Side-chain changes in an antibody Fv directed at a Paenibacillus MarR family regulator

The starting design, an antibody Fv, sat across strands, loops and neighbouring helices of a MarR family winged helix-turn-helix transcriptional regulator from Paenibacillus. All structures and binding outcomes described here were computed, not measured.

Target: MAIDQEILEVSNMFRLLMKKASQDWNRGACKMNLTFPQFQILYSLNSRGSLKVSELADTLNLTSAAITGLTDKLCSQNYAERERATDDRRVVYVSITEEGVNAIDAVKETYRAMIERLFDQLSKEDIQHLRRIFAQMLVNIDN

Starting design: VH: QVQLQQSGAELVKPGASVKLSCKASGYDFTRYGMNWVRQRPEQGLEWIGWIFPYNGRTQYNEKFKGKATLTTDTSSSTAYMQLSRLTSEDSAVYFCARARARHVLDYWGQGTLVTVSA VL: DIVMTQSPATLSVTPGDRVSLSCRASQSISNSLHWYQQKSHESPRLLIKYASQLVSGIPSRFSGSGSGSDFTLSINSVEPEDVGVYYCQNGKGFSTTFGAGTKLELK

The two are predicted to dock like this:
């Protein structure tokens, strides 16, 4: 079955959009030395409190090894702190520091500005359509 | 070994100002926030504010804005709190405390007694 | 402002008792709840961080539980040196608040 030309165009636009958004993040957040996954970790810690490495892995859909590498970087920047549980040495907790909160506050404006540019000139109706469409696509990909 | 050594007791008159110090040792002073906590006689703990020594950023409890001013001297690893326009209600023990993570106060100074008396 | 409510205000115990101290937050603070002990004429000491994480050097008879808005500090067998005031603290957000404290005393 041949794929519809319109679907191919939209698919290519989606891939390009994701690539450009990632590049835009990297340019805007480089002063704080935060990649987007690192920002997601700090954001999760700020909103949810102290989390296990395994919980962060689940949240970001990454391996525990990847989370360990990302949190190593965050700890070296003093944005996060990692500590083994006193009552179970197999459990490692990660917590945000005061410097980490300052870092995500500084980067939040970069993120907000990027989002505003992305959705600029879209109507309220356009946004509601995108929300409906993305929700359906997420259901489709999980099946 | 982490230590927070606070300045000695103060006896002052109403309307005066006092500047309390908290000297840190045993860790990198610039990497941890310094908090200040008040405890009035037979009362609980009241958070006053914090300062991050690396960049001087502060946050205050609204109750203490205009009353307390937090500063640091990174060359001497010392945090300061100035209390202004003192009244008898400011008579209390004042603690400095280091934050390991945000608001997790893992090491405390011995406290400084401030007595405001006519 | 998040209000932290501790109960009871005073708890009289006999050594060996199992006790529980309650702390309620006026809104959800996830697991960002910390417990401190203050003995007479001493500085506060951090006991439990993030609701349930026992601090190194604190006796294992202390434990914490809860999440969201309801939290408990437990001592499974009180010892005479545990006499003092116990404070919970909201650690979420830019500012922090303490509960009024629970005084633990011997009968």
């Amino acid at each position: 079955m041949a794929i519809d030309q319109e679907i191919l165009e939209v698919s290519n636009m989606f891939r390009l959009l994701m690539k450009k958004a990632s590049q835009d993040w990297n340019r805007g957040a480089c002063k704080m030395n935060l990649t987007f996954p690192q920002f997601q970790i700090l954001y999760s810690l700020n909103s949810r409190g102290s989390l296990k490495v395994s919980e962060l892995a689940d949240t970001l859909n990454l391996t525990s090894a990847a989370i360990t590498g990302l949190t190593d970087k965050l700890c070296s920047q003093n944005y996060a702190e990692r500590e083994r549980a006193t009552d179970d040495r197999r459990v490692v907790y990660v917590s945000i520091t005061e410097e980490g909160v300052n870092a995500i506050d500084a980067v939040k404006e970069t993120y907000r500005a990027m989002i505003e540019r992305l959705f600029d000139q879209l109507s309220k109706e356009d946004i509601q359509h995108l929300r409906r469409i993305f929700a359906q696509m997420l259901v489709n990909i999980d099946n | 070994q982490v230590q927070l050594q606070q300045s000695g007791a103060e006896l002052v008159k109403p309307g005066a100002s006092v500047k309390l110090s908290c000297k840190a040792s045993g860790y990198d002073f610039t990497r941890y926030g310094m908090n200040w906590v008040r405890q009035r006689p037979e009362q609980g703990l009241e958070w006053i504010g914090w300062i991050f020594p690396y960049n001087g950023r502060t946050q205050y409890n609204e109750k203490f804005k205009g009353k307390a001013t937090l500063t640091t001297d990174t060359s001497s690893s010392t945090a300061y709190m100035q209390l202004s326009r003192l009244t008898s209600e400011d008579s209390a023990v004042y603690f400095c405390a280091r934050a390991r993570a945000r608001h997790v106060l893992d090491y405390w100074g011995q406290g400084t007694l401030v007595t405001v008396s006519a | 402002d998040i209000v932290m409510t501790q109960s009871p205000a005073t708890l009289s115990v006999t050594p060996g008792d199992r006790v529980s101290l309650s702390c309620r937050a006026s809104q959800s603070i996830s697991n960002s709840l910390h417990w401190y002990q203050q003995k007479s004429h001493e500085s506060p000491r951090l006991l439990i961080k993030y609701a349930s994480q026992l601090v190194s050097g604190i006796p294992s008879r202390f434990s914490g539980s809860g999440s969201g808005s309801d939290f408990t500090l437990s001592i499974n067998s009180v010892e005479p040196e545990d006499v003092g005031v116990y404070y919970c603290q909201n650690g979420k957000g830019f500012s922090t608040t303490f509960g009024a404290g629970t005084k633990l005393e011997l009968k």

Heavy- and light-chain residues carry the prefixes H: and L:, and target residues carry none. Numbering is sequential along each chain. The heavy chain met an acidic surface, with H:Arg100 bridging Glu81 and Glu83, H:Trp50 against Glu98 and H:Phe52 against Glu99. The light chain covered the stretch from Ser47 to Ser50, and L:Lys49 formed a salt bridge with Glu83.

The first step changed L:asparagine 31 to valine, L:leucine 54 to alanine and L:serine 56 to aspartate. L:Asn31 had hydrogen-bonded to the Ser50 backbone, the L:Leu54 backbone had bonded to Thr86, and L:Ser56 had grazed Thr86. Under these changes, predicted binding was far worse, and no reliable pose emerged. Valine's side chain cannot hydrogen-bond, which may have contributed.

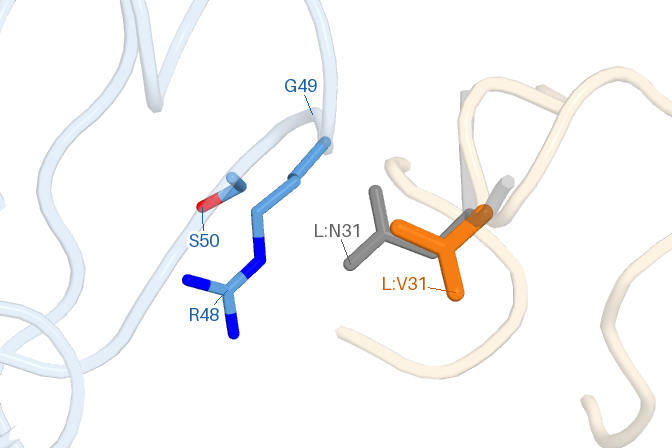
L:Asn31 to valine near Arg48, Gly49 and Ser50, overlaid on the earlier pose, with the old side chain gray, the new one orange and the target blue. In every panel, a dashed line is a polar contact in that particular model; the text counts only contacts that most of the models share.

The next step changed H:alanine 101 to threonine, L:serine 30 to asparagine and L:tyrosine 50 to histidine. H:Ala101 had brushed Ser95, Ile96 and Thr97; L:Ser30 had bonded to the Ser47 backbone and touched Arg48; L:Tyr50 had rested on Gly49, Ser50 and Ser95. The predicted outcome was a large loss. The complex could not be placed confidently, and no single change could be blamed.

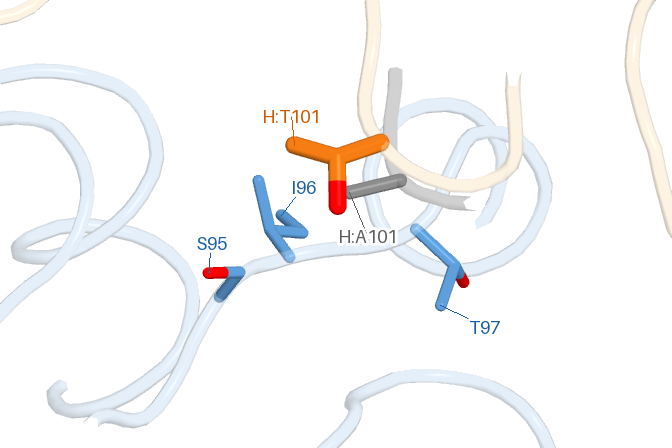
H:Ala101 to threonine beside Ser95, Ile96 and Thr97.

L:tyrosine 50 to asparagine then removed that same ring on its own. Following this change, the modelled complex showed severely impaired binding and no settled pose. A short amide probably could not cover the small target residues beneath the ring.

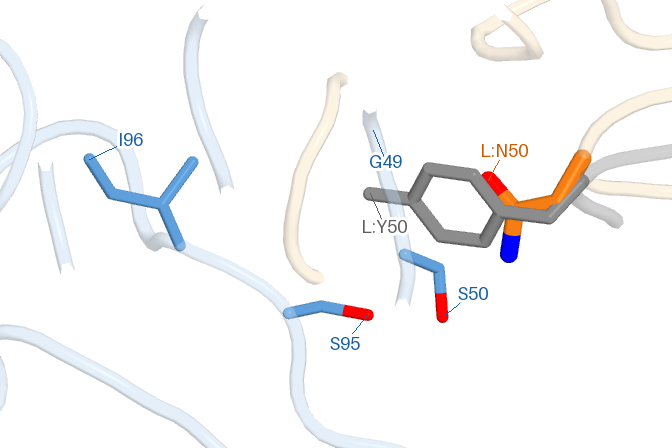
L:Tyr50 to asparagine near Gly49, Ser50 and Ser95.

L:leucine 54 to threonine was paired with L:valine 55 to glutamine, where the leucine had bonded to Thr86 through its backbone and the valine had only skimmed it. Under this pair, predicted binding was worse. Both contacts persisted, so they did not explain the decline.

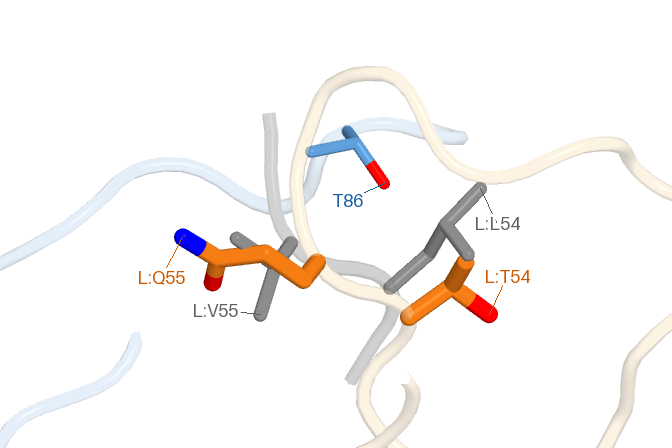
L:Leu54 to threonine and L:Val55 to glutamine beside Thr86.

Another step changed H:glycine 33 to asparagine, H:arginine 100 to histidine and H:arginine 102 to isoleucine. H:Gly33 had grazed Glu98, H:Arg100 had bridged Glu81 and Glu83, and H:Arg102 had touched Val101 and bonded backbone to backbone with Ile96. The computed outcome was a heavy loss, with no dependable pose. Removing positive charge opposite an acidic surface was a plausible cause.

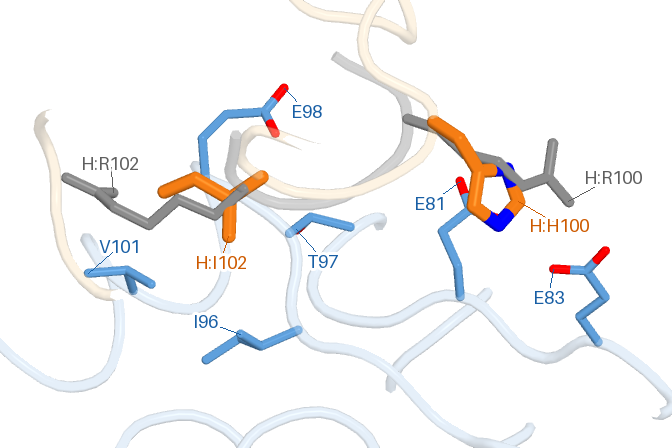
H:Arg100 to histidine and H:Arg102 to isoleucine near Glu81, Glu83, Ile96 and Val101.

L:tyrosine 50 to leucine put an aliphatic side chain where the ring had covered Gly49, Ser50 and Ser95. Following it, predicted binding was greatly impaired, and the pose became uncertain. Hydrophobicity alone apparently could not replace a broad, flat face.

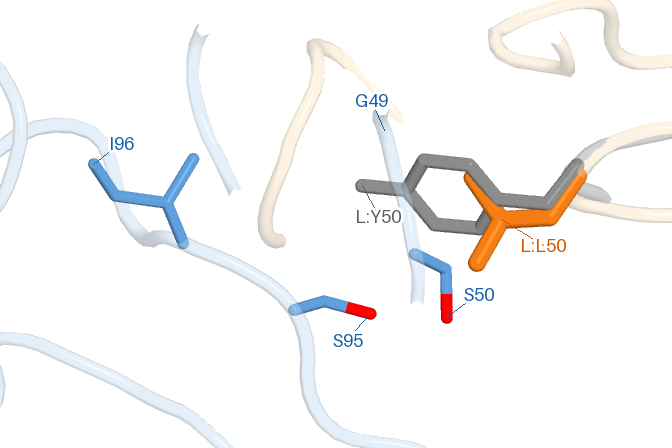
L:Tyr50 to leucine, overlaid on the earlier pose, near Gly49, Ser50 and Ser95.

H:tyrosine 32 to histidine altered a residue that had only brushed Glu81. Under this change, predicted binding was better, and the variant became the current lead. The histidine touched Glu81 just as lightly, but neighbouring H:Arg31 gained a hydrogen bond to the Cys75 backbone. The smaller ring may have helped indirectly by letting the loop settle.

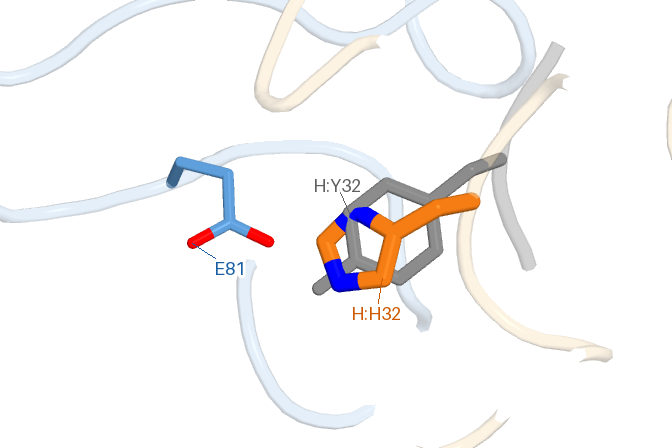
H:Tyr32 to histidine beside Glu81.

On that lead, L:serine 30 to threonine accompanied L:tyrosine 50 to arginine. The serine had lain against Arg48, and the tyrosine against Ser50 and Ser95. The predicted outcome was a large loss, without a credible pose. This was consistent with a need for the ring, although the threonine could have contributed.

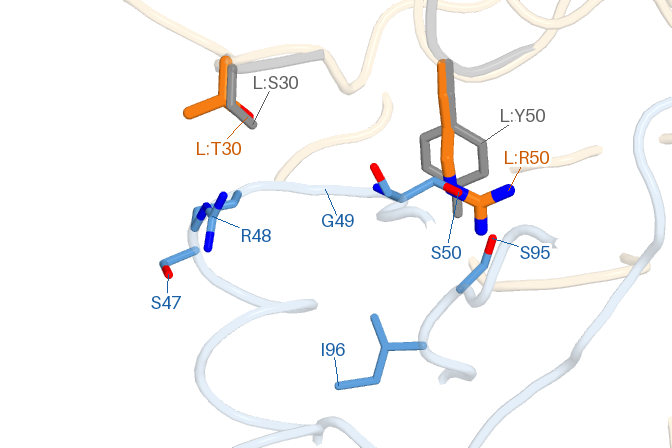
L:Ser30 to threonine and L:Tyr50 to arginine, overlaid on the earlier pose, near Arg48, Ser50 and Ser95.

H:arginine 100 to lysine came with L:glutamine 53 to tyrosine. The arginine had bridged Glu81 and Glu83, while the glutamine had bonded to Ser50 and touched Tyr93. Following these changes, modelled binding was severely impaired, and no pose was trustworthy. Lysine kept the charge, so either arginine's forked head or the glutamine's fit may have mattered.

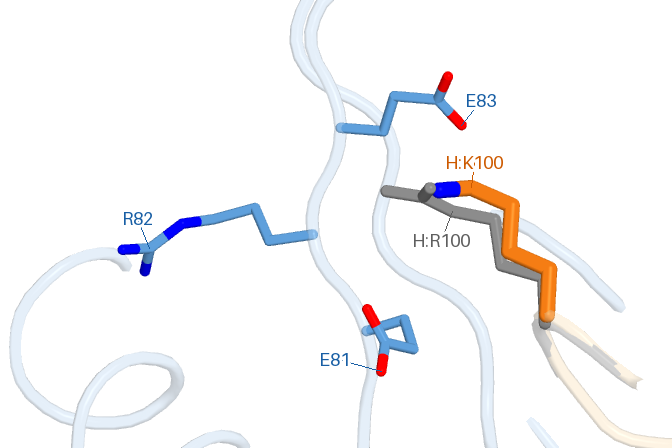
H:Arg100 to lysine, overlaid on the earlier pose, near Glu81 and Glu83.

The following step changed H:arginine 31 to lysine, H:asparagine 55 to aspartate and L:serine 56 to leucine. H:Arg31 had bonded to Cys75 and Asn78, H:Asn55 had bonded to Glu99, and L:Ser56 had grazed Thr86. Under these changes, predicted binding was far worse, with the placement unresolved. Repulsion between the new aspartate and Glu99 was one possible reason.

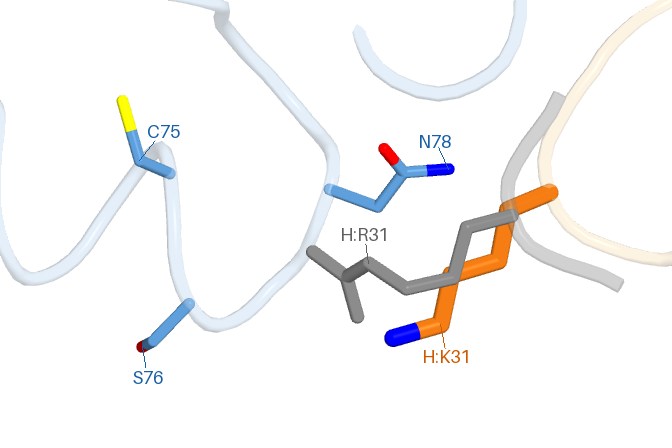
H:Arg31 to lysine near Cys75, Ser76 and Asn78.

H:arginine 31 to glutamine then altered only the residue that had reached the Cys75 backbone and leaned on Asn78. The computed outcome was a steep loss, again without a reliable pose. In this lead, arginine's reach or charge appeared to matter.

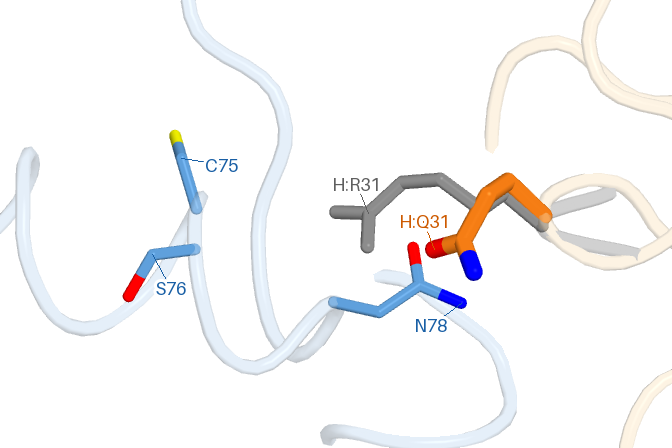
H:Arg31 to glutamine, overlaid on the earlier pose, near Cys75, Ser76 and Asn78.

L:serine 30 to alanine was combined with L:leucine 54 to histidine. The serine had touched Arg48, and the leucine's backbone had bonded to Thr86. Following this pair, the complex showed improved predicted binding, and both changes entered the current lead. Alanine kept the Arg48 contact, while histidine lay against Asp87 and hydrogen-bonded to it. A polar ring suits a carboxylate better than leucine does, though its contribution was not isolated.

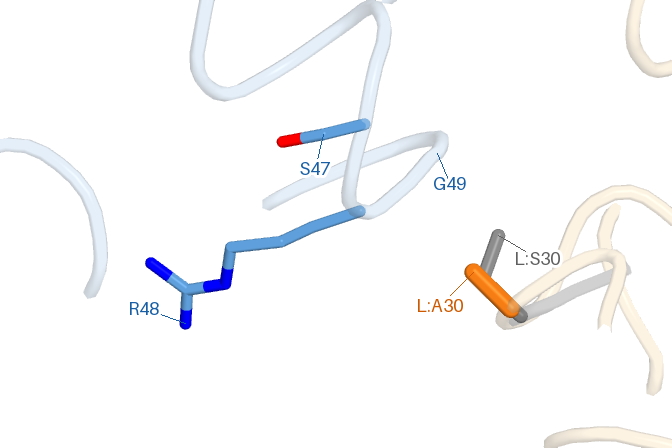
L:Ser30 to alanine near Ser47, Arg48 and Gly49.

H:alanine 99 to glutamine enlarged a residue with no lasting target contact. Under this change, predicted binding was far worse, and no convincing pose remained. Contacts offered no explanation, but the added bulk may have distorted CDR-H3.

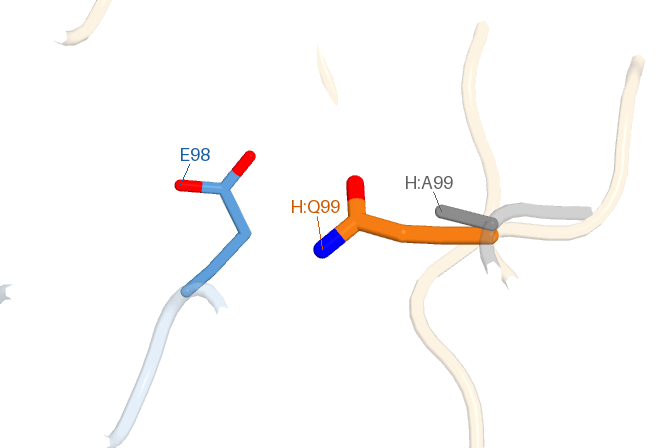
H:Ala99 to glutamine, overlaid on the earlier pose, near Glu98.

H:alanine 101 to serine was tried with L:histidine 54 to leucine. The alanine had brushed Ser95 and Ile96, and the histidine had engaged Asp87. The predicted outcome was a loss. Serine added only a faint touch on Glu81, while leucine restored the Thr86 backbone bond but gave up Asp87. This supported a role for the histidine without proving it.

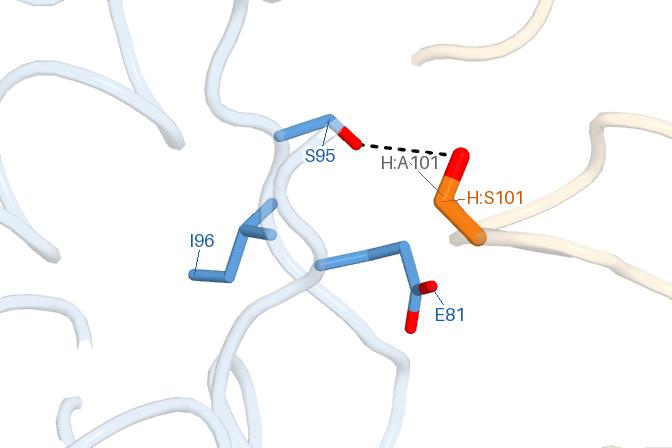
H:Ala101 to serine beside Glu81, Ser95 and Ile96.

A further step changed H:histidine 103 to phenylalanine, L:tyrosine 50 to phenylalanine and L:serine 95 to proline. H:His103 had grazed Glu98, L:Tyr50 had covered Ser50 and Ser95, and L:Ser95 had made no persistent contact. Following these changes, modelled binding improved, and all were carried into the current lead. H:Phe103 packed against Glu98, L:Phe50 kept the tyrosine's contacts, and the proline stayed clear of the target. H:Arg100 gained a salt bridge to Glu81, and H:Ala101 packed there and bonded through its backbone, while H:Arg31 released Cys75 and Asn78. Closer seating of CDR-H3 may have explained the gain, but no one change could be credited.

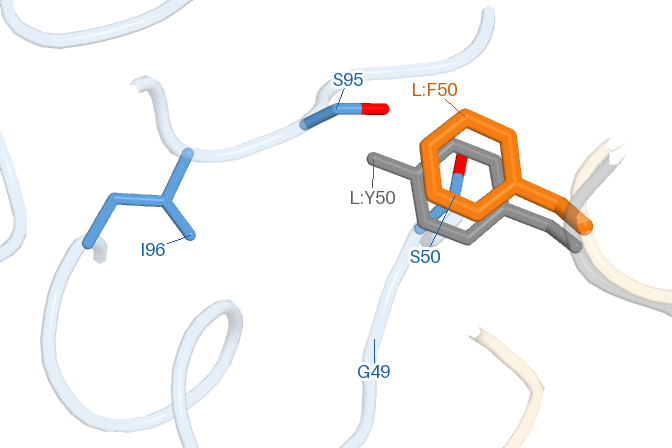
L:Tyr50 to phenylalanine near Gly49, Ser50 and Ser95.

H:phenylalanine 52 to glutamate was then paired with H:phenylalanine 103 to tyrosine. The former had rested on Asn78 and Glu99, the latter on Glu98. Under this pair, predicted binding was far worse, and the Fv could not be placed reliably. Replacing a ring with a negative charge beside Glu99 seemed the likelier cause, though the tyrosine was not tested alone.

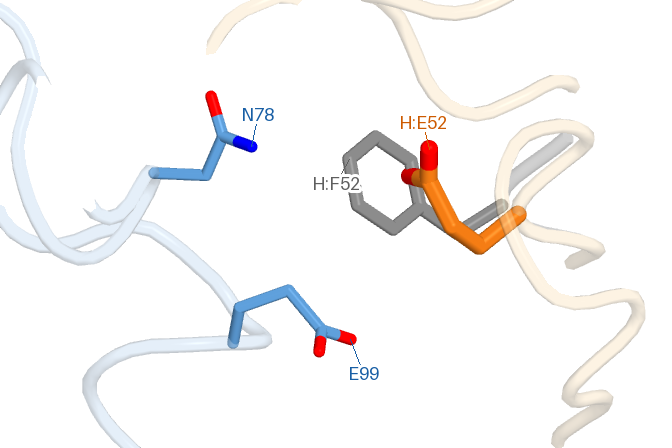
H:Phe52 to glutamate, overlaid on the earlier pose, near Asn78 and Glu99.

The best design overall therefore carried H:His32, H:Phe103, L:Ala30, L:Phe50, L:His54 and L:Pro95. It had a confidently modelled interface and was predicted to bind far better than the starting design.

Final design: VH: QVQLQQSGAELVKPGASVKLSCKASGYDFTRHGMNWVRQRPEQGLEWIGWIFPYNGRTQYNEKFKGKATLTTDTSSSTAYMQLSRLTSEDSAVYFCARARARFVLDYWGQGTLVTVSA VL: DIVMTQSPATLSVTPGDRVSLSCRASQSIANSLHWYQQKSHESPRLLIKFASQHVSGIPSRFSGSGSGSDFTLSINSVEPEDVGVYYCQNGKGFPTTFGAGTKLELK

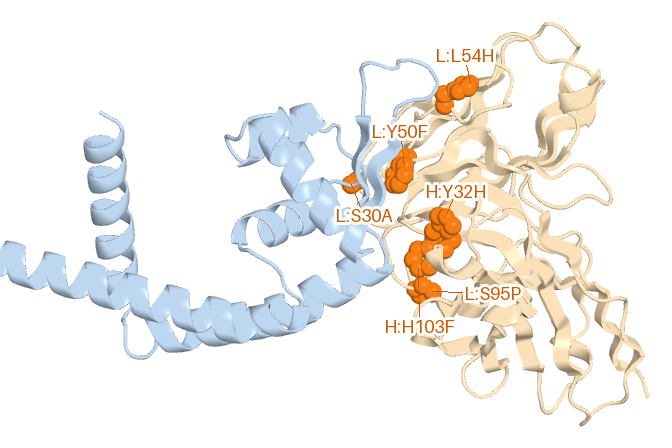
The whole final complex, with the target pale blue, the binder pale orange and side chains differing from the start as orange spheres.

The predictions favored positive and aromatic side chains against the target's acidic face. H:Arg100, L:Lys49 and H:Arg57 paired with Glu81, Glu83 and Glu99 respectively, while H:Trp50, H:Phe103 and H:Phe52 covered Glu98 and Glu99. Hydrogen bonds came from H:Arg102 to Asn46, H:Asn55 to Glu99, and L:Asn31 and L:Gln53 to Ser50. The clearest preference was for a six-membered aromatic ring at L:50, over Ser50 and Ser95, with the hydroxyl dispensable. Histidine was favored at H:32 and, less certainly, at L:54 beside Thr86 and Asp87, with alanine at H:99, H:101 and L:30. The predictions argued against losing the L:50 ring, enlarging H:Ala99 or replacing H:Arg31, although that arginine's contacts later disappeared. On the weaker evidence of combined changes, they also disfavored replacing H:Arg100 or placing acidic residues near Glu99.